Designing a minibinder against the sulfur carrier protein ThiS

The target is ThiS from Campylobacterota: MIKVSVNGEIKEIEENLNVKELIVVLNYTVKGFAIAINTTFVSLAKYEETMIQNGDTIDILAPVQGG

The starting design is a helical minibinder of 94 residues: MSFAKDLEIARELYSKFSKKQRREVASGAEAIVDAYLSENREAYKSLLSLLKLKVPKFRRQVKELLEKRGIDQYSPEFVGIMYALVVLYKEENQ

Modelled complex:
């Protein structure tokens, strides 16, 4: 288990997760979200190759397109 | 609008960011361009919103740019300027 900050909240997650897997673990079901790790934005094409590290700060914004 | 023009506009914008801000803005701009080319409108909107939240100077400068140039932030013109920011960052940090 590693510790990361997700939108300011500390979470313990499995080690060796990529961004694509992280989204599943965190139960993000909406498409079209934005992710930044340690002030670096992660493009959609890079989700599978971008690994989560212990101590990462992760900012996620999901669409709030309703009203 | 030609890429040379996009680059001219991007240089003006880029000059206003600190070194730390440039890395954050460039990575955000790259992700925005990728979302556009992938035709993922929702990711495009989310990325733009998150970048504006993380870098308030980017939000302000983009507002001024769009008003001054009469362009839409969801347009190919804006995407071209975002791509130009990526190019400038990569040239500075090669």

The site on ThiS combines the strand residues Ala34, Ile35, Ala36, Asp59 and Leu61 with neighbouring loops. In the starting design, binder helix 2 lies along the target loop from Thr39 to Ser43. Binder helix 3 covers the strands, with its Ser46 hydrogen bonded to the backbone of target Gly32 and its Lys54 in a salt bridge with target Asp59. Both helices touch target Phe41.

Every structure and outcome here reflects a computed view of the interface, and none is a laboratory measurement. Each design makes one substitution in the running best and is compared with it.

Q: What does L47N, in binder helix 3, do to the starting design?

A: It is predicted to impair binding. Binder Leu47 rests against target Ala34, whereas the asparagine design has no reliable placement on the target. A polar amide is probably a poor partner for this nonpolar surface, and leucine stays.

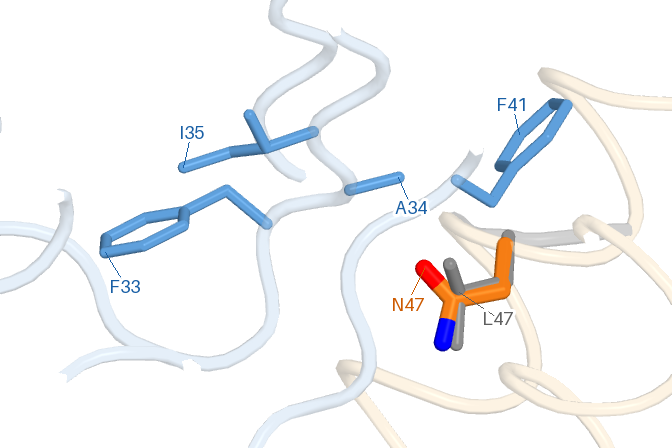
L47N laid onto the earlier pose, with the old side chain gray, the new one orange, and target Phe33, Ala34, Ile35 and Phe41 blue. Only one of the repeated predictions is pictured each time, with dashes for its possible hydrogen bonds; a bond that most other predictions lack is treated as absent in the text.

Q: How does histidine fare at the same position, in L47H?

A: This too impairs predicted binding. The leucine contact with target Ala34 gives way to an uncertain pose. Histidine offers a ring, but its polar nitrogens may be costly to bury here. The starting design remains the running best.

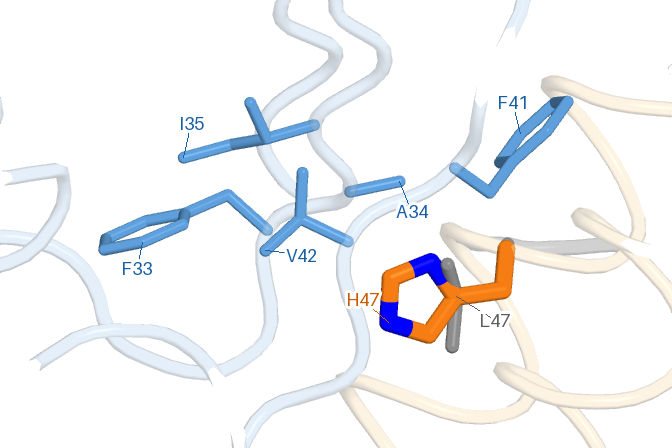
L47H overlaid on the earlier pose, with target Ala34, Phe41 and Val42.

Q: What follows from A43Y, earlier in helix 3?

A: Predicted binding is about the same. Binder Ala43 touches target Gly32, while tyrosine lies against target Leu44 and hydrogen bonds to its backbone. Meanwhile, binder Asp34 loses contact with target Ser43. The gains and losses may cancel, and alanine is kept.

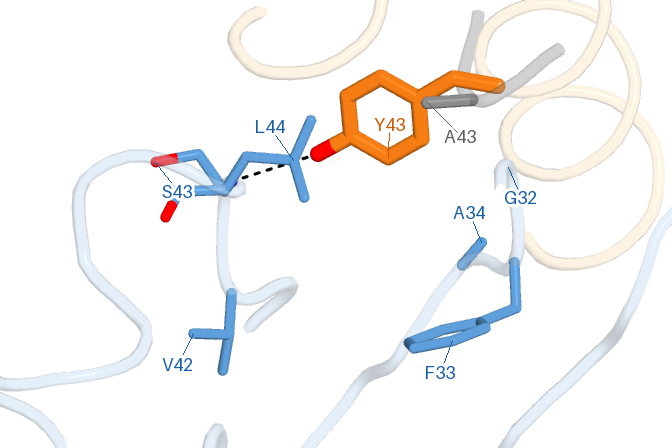
A43Y with target Gly32, Ser43 and Leu44.

Q: What happens when binder Leu47 becomes phenylalanine, in L47F?

A: Binding is predicted to improve. Phenylalanine keeps the contact with target Ala34 and also reaches Phe41, Val42 and Leu44, while binder Ala43 now meets target Leu44. A large nonpolar ring seems to fill this hydrophobic patch better than leucine, without the polarity of asparagine or histidine. This design becomes the running best.

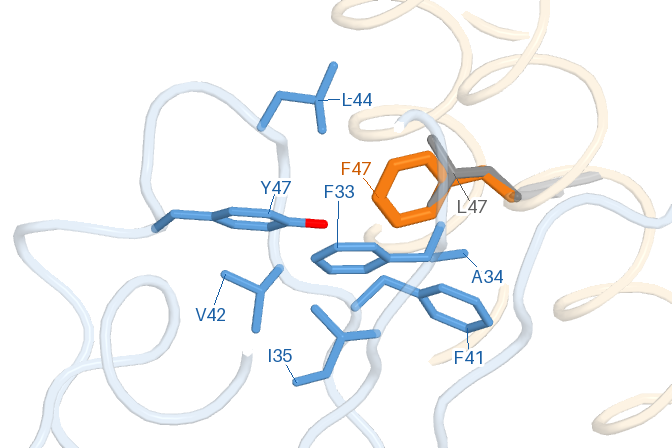
L47F with target Ala34, Phe41, Val42 and Leu44.

Q: With Phe47 in place, what does the neighbouring substitution S46I do?

A: It is predicted to impair binding severely. Binder Ser46 hydrogen bonds to the backbone of target Gly32 and sits against Phe33 and Ala34. With isoleucine, no dependable complex emerges, plausibly because a bulky branch replaces the bonding hydroxyl. Serine stays.

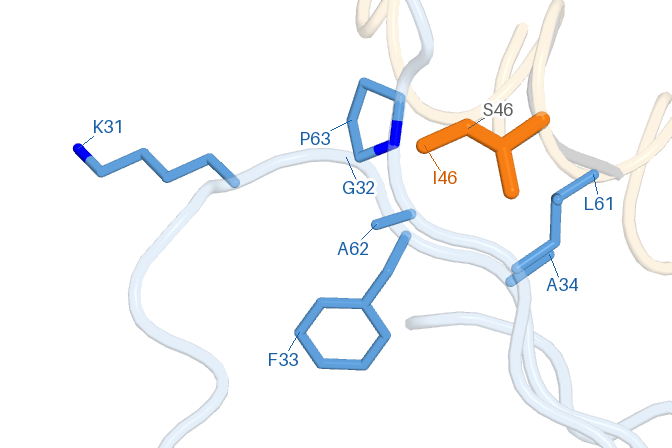
S46I laid onto the earlier pose, with target Gly32, Phe33 and Ala34.

Q: How does the binder respond to A35M, in helix 2?

A: Predicted binding suffers greatly. Binder Ala35 only grazes target Leu44, and methionine leaves the binder's placement in doubt. There may be too little room for a long side chain, so light contact need not mean free space. Alanine is retained.

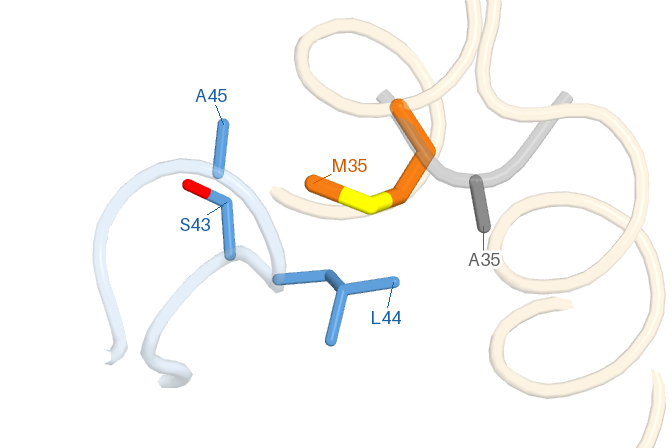
A35M with target Ser43, Leu44 and Ala45.

Q: What comes of reversing a charge in helix 3 with E42R?

A: The substitution strongly impairs modelled binding and is dropped. Binder Glu42 brushes target Lys31, Gly32 and Pro63, while the arginine design finds no convincing pose. A positive charge near target Lys31 could turn attraction into repulsion, though such faint contacts make this tentative.

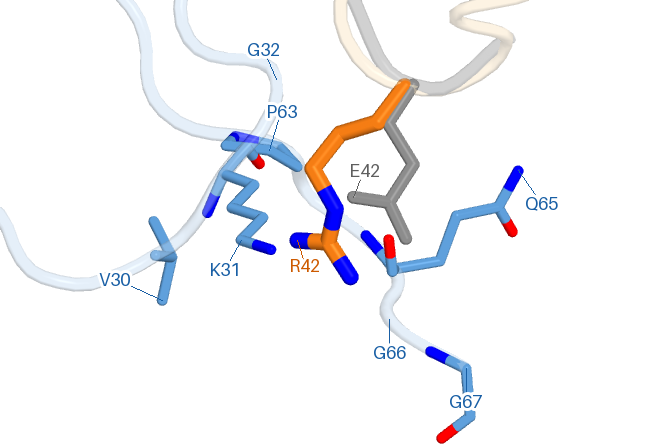
E42R overlaid on the earlier pose, with target Lys31, Gly32 and Pro63.

Q: What is the effect of L50F, further along helix 3?

A: Binding is predicted to be much weaker. Binder Leu50 nestles among target Ala34, Ile35, Phe41 and Leu61, but with phenylalanine the arrangement becomes uncertain. Leucine probably fills this space already, leaving little room for a rigid ring, and it is kept.

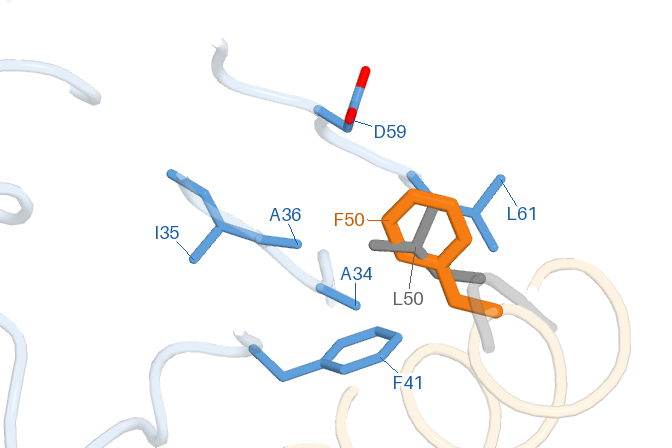
L50F with target Ala34, Ile35, Phe41 and Leu61.

Q: How does L53N, another turn along that helix, compare?

A: It is expected to impair binding, so the running best stands. Binder Leu53 has no consistent target contact, and asparagine only skims target Leu61. The contacts do not explain the loss, although asparagine's lower helix propensity might contribute.

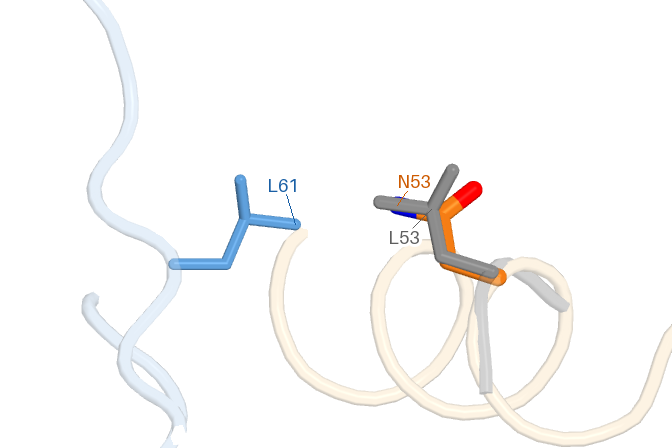
L53N with target Leu61.

Q: What does S27M do in helix 2?

A: A large loss of binding is predicted. Binder Ser27 lies against target Thr40 and Phe41 and hydrogen bonds to the Phe41 backbone. The methionine design cannot be placed with confidence, likely because it removes that hydroxyl and crowds a close approach. Serine remains.

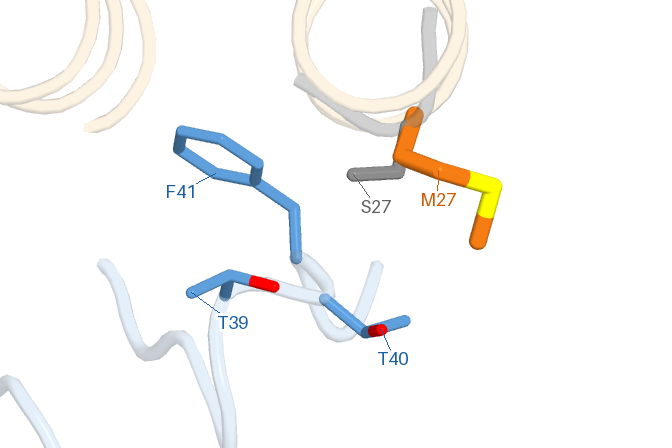
S27M with target Thr39, Thr40 and Phe41.

Q: What about lysine at binder position 50, in L50K?

A: This is predicted to impair binding sharply. Leucine's contacts with target Ala34, Ile35, Phe41 and Leu61 give way to an unsettled pose. Burying a charge there is probably costly, and together with L50F this suggests that both shape and hydrophobicity matter. Leucine stays.

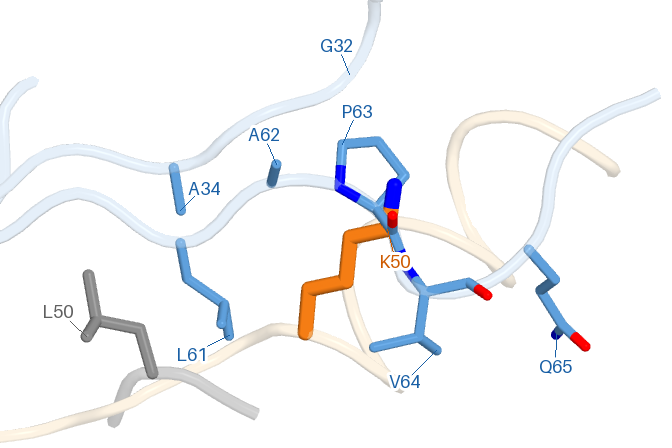
L50K laid onto the earlier pose, with target Ala34, Leu61 and Pro63.

Q: How does leucine fare at binder position 43, in A43L?

A: It impairs predicted binding and is set aside. Like alanine, leucine touches target Gly32 and Leu44. However, binder Asp34 loses its hydrogen bonds to the backbone of target Leu44 and Ala45, and binder Asn40 loses contact with Leu44. Since tyrosine is tolerated in the starting design, size alone is an unlikely cause. Leucine's shape may shift the neighbouring contacts.

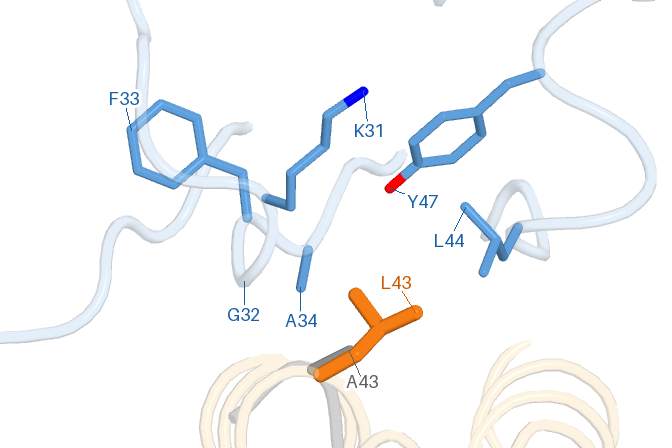
A43L with target Gly32, Ala34 and Leu44.

Q: What follows from E24I, in helix 2?

A: It is predicted to improve binding greatly. Isoleucine rests on target Thr39, as glutamate does. Elsewhere, binder Lys54 trades packing against target Ala36 and Phe41 for packing against Asp59, and binder Ala31 leaves target Ser43. A nonpolar side chain may suit the threonine's methyl group better, but the contacts do not explain so large a gain. The running best now carries L47F and E24I.

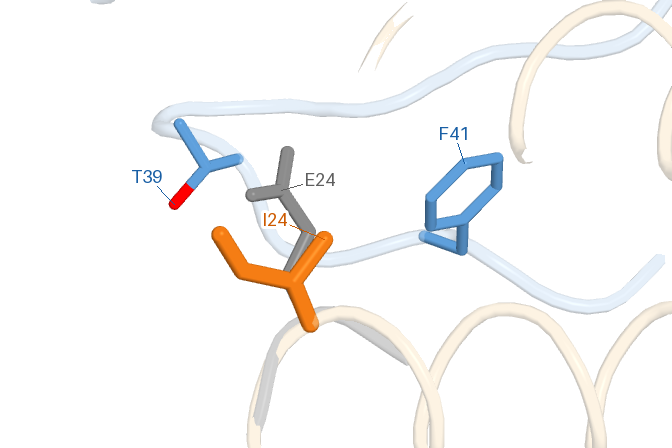
E24I with target Thr39 and Phe41.

Q: What does S38R, late in helix 2, change?

A: Predicted binding holds roughly level. Binder Ser38 scarcely reaches target Leu44, whereas arginine lies against Leu44 and Ala45, and binder Ala31 regains target Ser43. The added contacts bring no clear benefit, perhaps because restraining a flexible side chain has its own cost. Serine is kept.

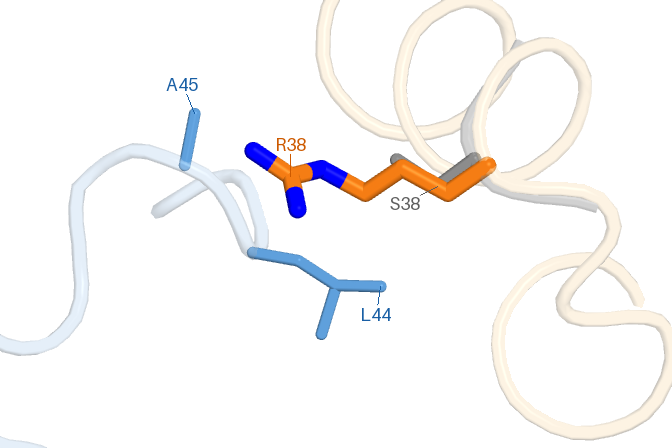
S38R with target Leu44 and Ala45.

Q: How does N40E, in the loop between helices 2 and 3, compare?

A: It improves modelled binding. Both asparagine and glutamate touch target Leu44, so the contacts offer no explanation. Longer-range attraction to target Lys31 is one possibility, though no salt bridge is seen. N40E joins the running best.

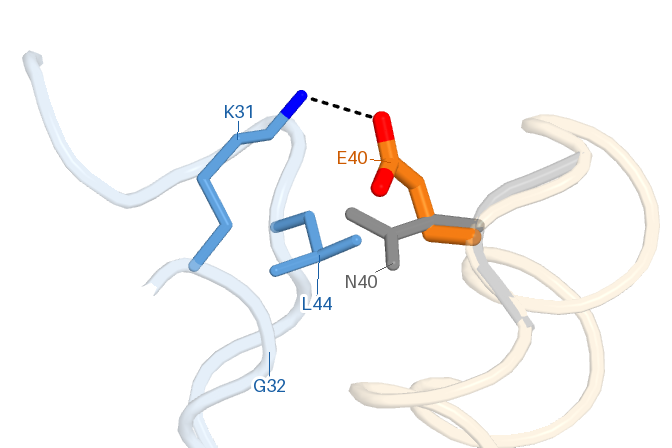
N40E with target Lys31, Gly32 and Leu44.

Q: What happens with G28Y, in helix 2?

A: Binding is predicted to be heavily impaired. Binder Gly28 makes only glancing contact with target Phe41, and the tyrosine design has no well-defined pose. The absence of a side chain probably lets the helix approach the target closely. Glycine stays.

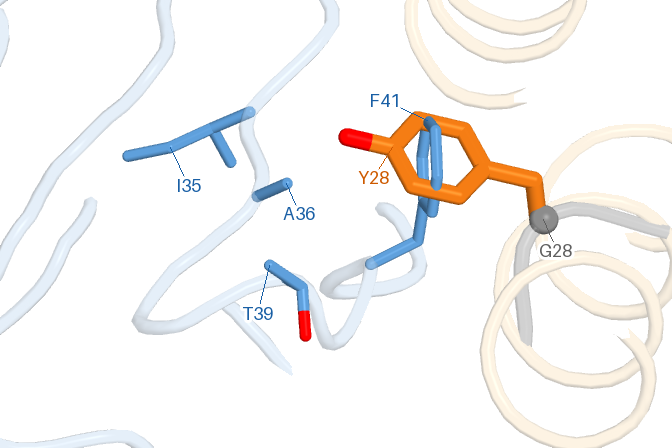
G28Y overlaid on the earlier pose, with target Ala36, Thr39 and Phe41.

Q: What does F47N do in helix 3 of the running best?

A: It is predicted to impair binding. Asparagine keeps the contact with target Ala34 but loses Phe41, Val42 and Leu44, although binder Ala31 now touches target Phe41. Unlike the earlier Asn47 design, this one holds a pose, perhaps supported by Ile24 and Glu40 together. Broad nonpolar coverage again seems preferred, and phenylalanine remains.

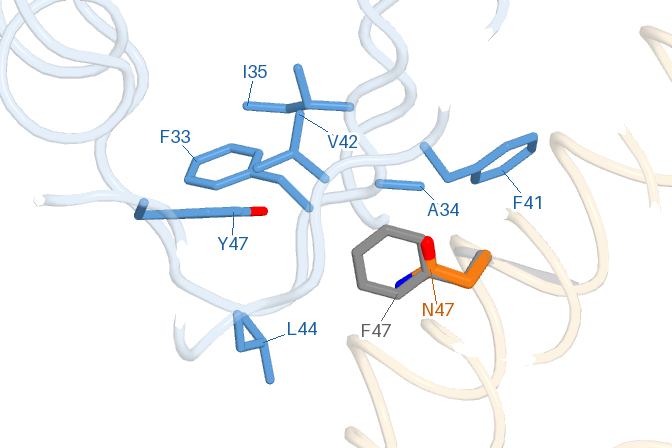
F47N with target Ala34, Phe41, Val42 and Leu44.

Q: What is the effect of V87E, in helix 5?

A: Predicted binding is essentially unchanged. Neither valine nor glutamate makes a lasting target contact, as fits a position away from the interface. The substitution is not carried forward.

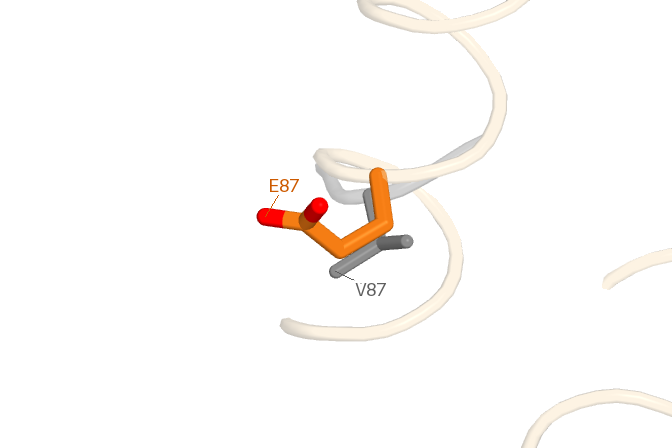
V87E, with no target residue near enough to be drawn.

The best design overall carries E24I, N40E and L47F. Its interface is modelled with confidence, and it is predicted to bind far better than the starting design.

Its sequence is: MSFAKDLEIARELYSKFSKKQRRIVASGAEAIVDAYLSEEREAYKSFLSLLKLKVPKFRRQVKELLEKRGIDQYSPEFVGIMYALVVLYKEENQ

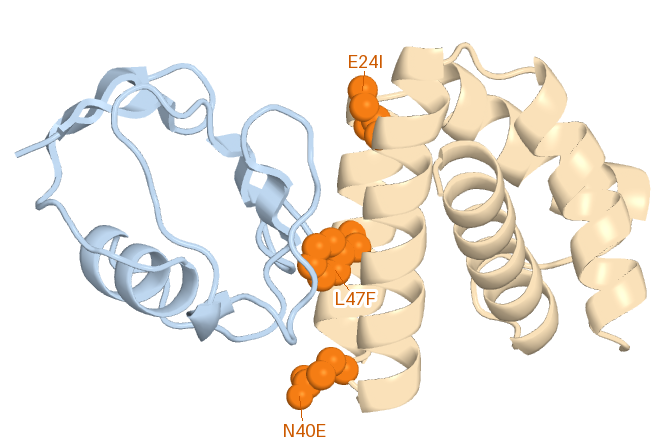
The whole final complex, with the target pale blue, the binder pale orange, and the side chains that differ from the start as orange spheres.

Against ThiS, the predictions favor a hydrophobic centre on binder helix 3. Position 47 does best with phenylalanine, which spans target Ala34, Phe41, Val42 and Leu44, while position 50 prefers leucine over the target strands. Binder Leu51 adds contact with target Phe41. Toward the edges, the predictions favor isoleucine at binder position 24, against target Thr39, and glutamate at position 40, beside target Leu44.

Around that centre, binder Ser27 and Ser46 supply small side chains that hydrogen bond to the target backbone. Binder Arg23 bonds to target Thr39 and Thr40, binder Asp34 to the backbone of target Leu44 and Ala45, and binder Lys54 pairs with target Asp59, though no substitution tests these three.

In the binder, the predictions argue against bulk at positions 27, 28, 35 and 46, polar side chains at 47, and phenylalanine or lysine at 50. They also disfavor arginine at 42, leucine at 43 and asparagine at 53.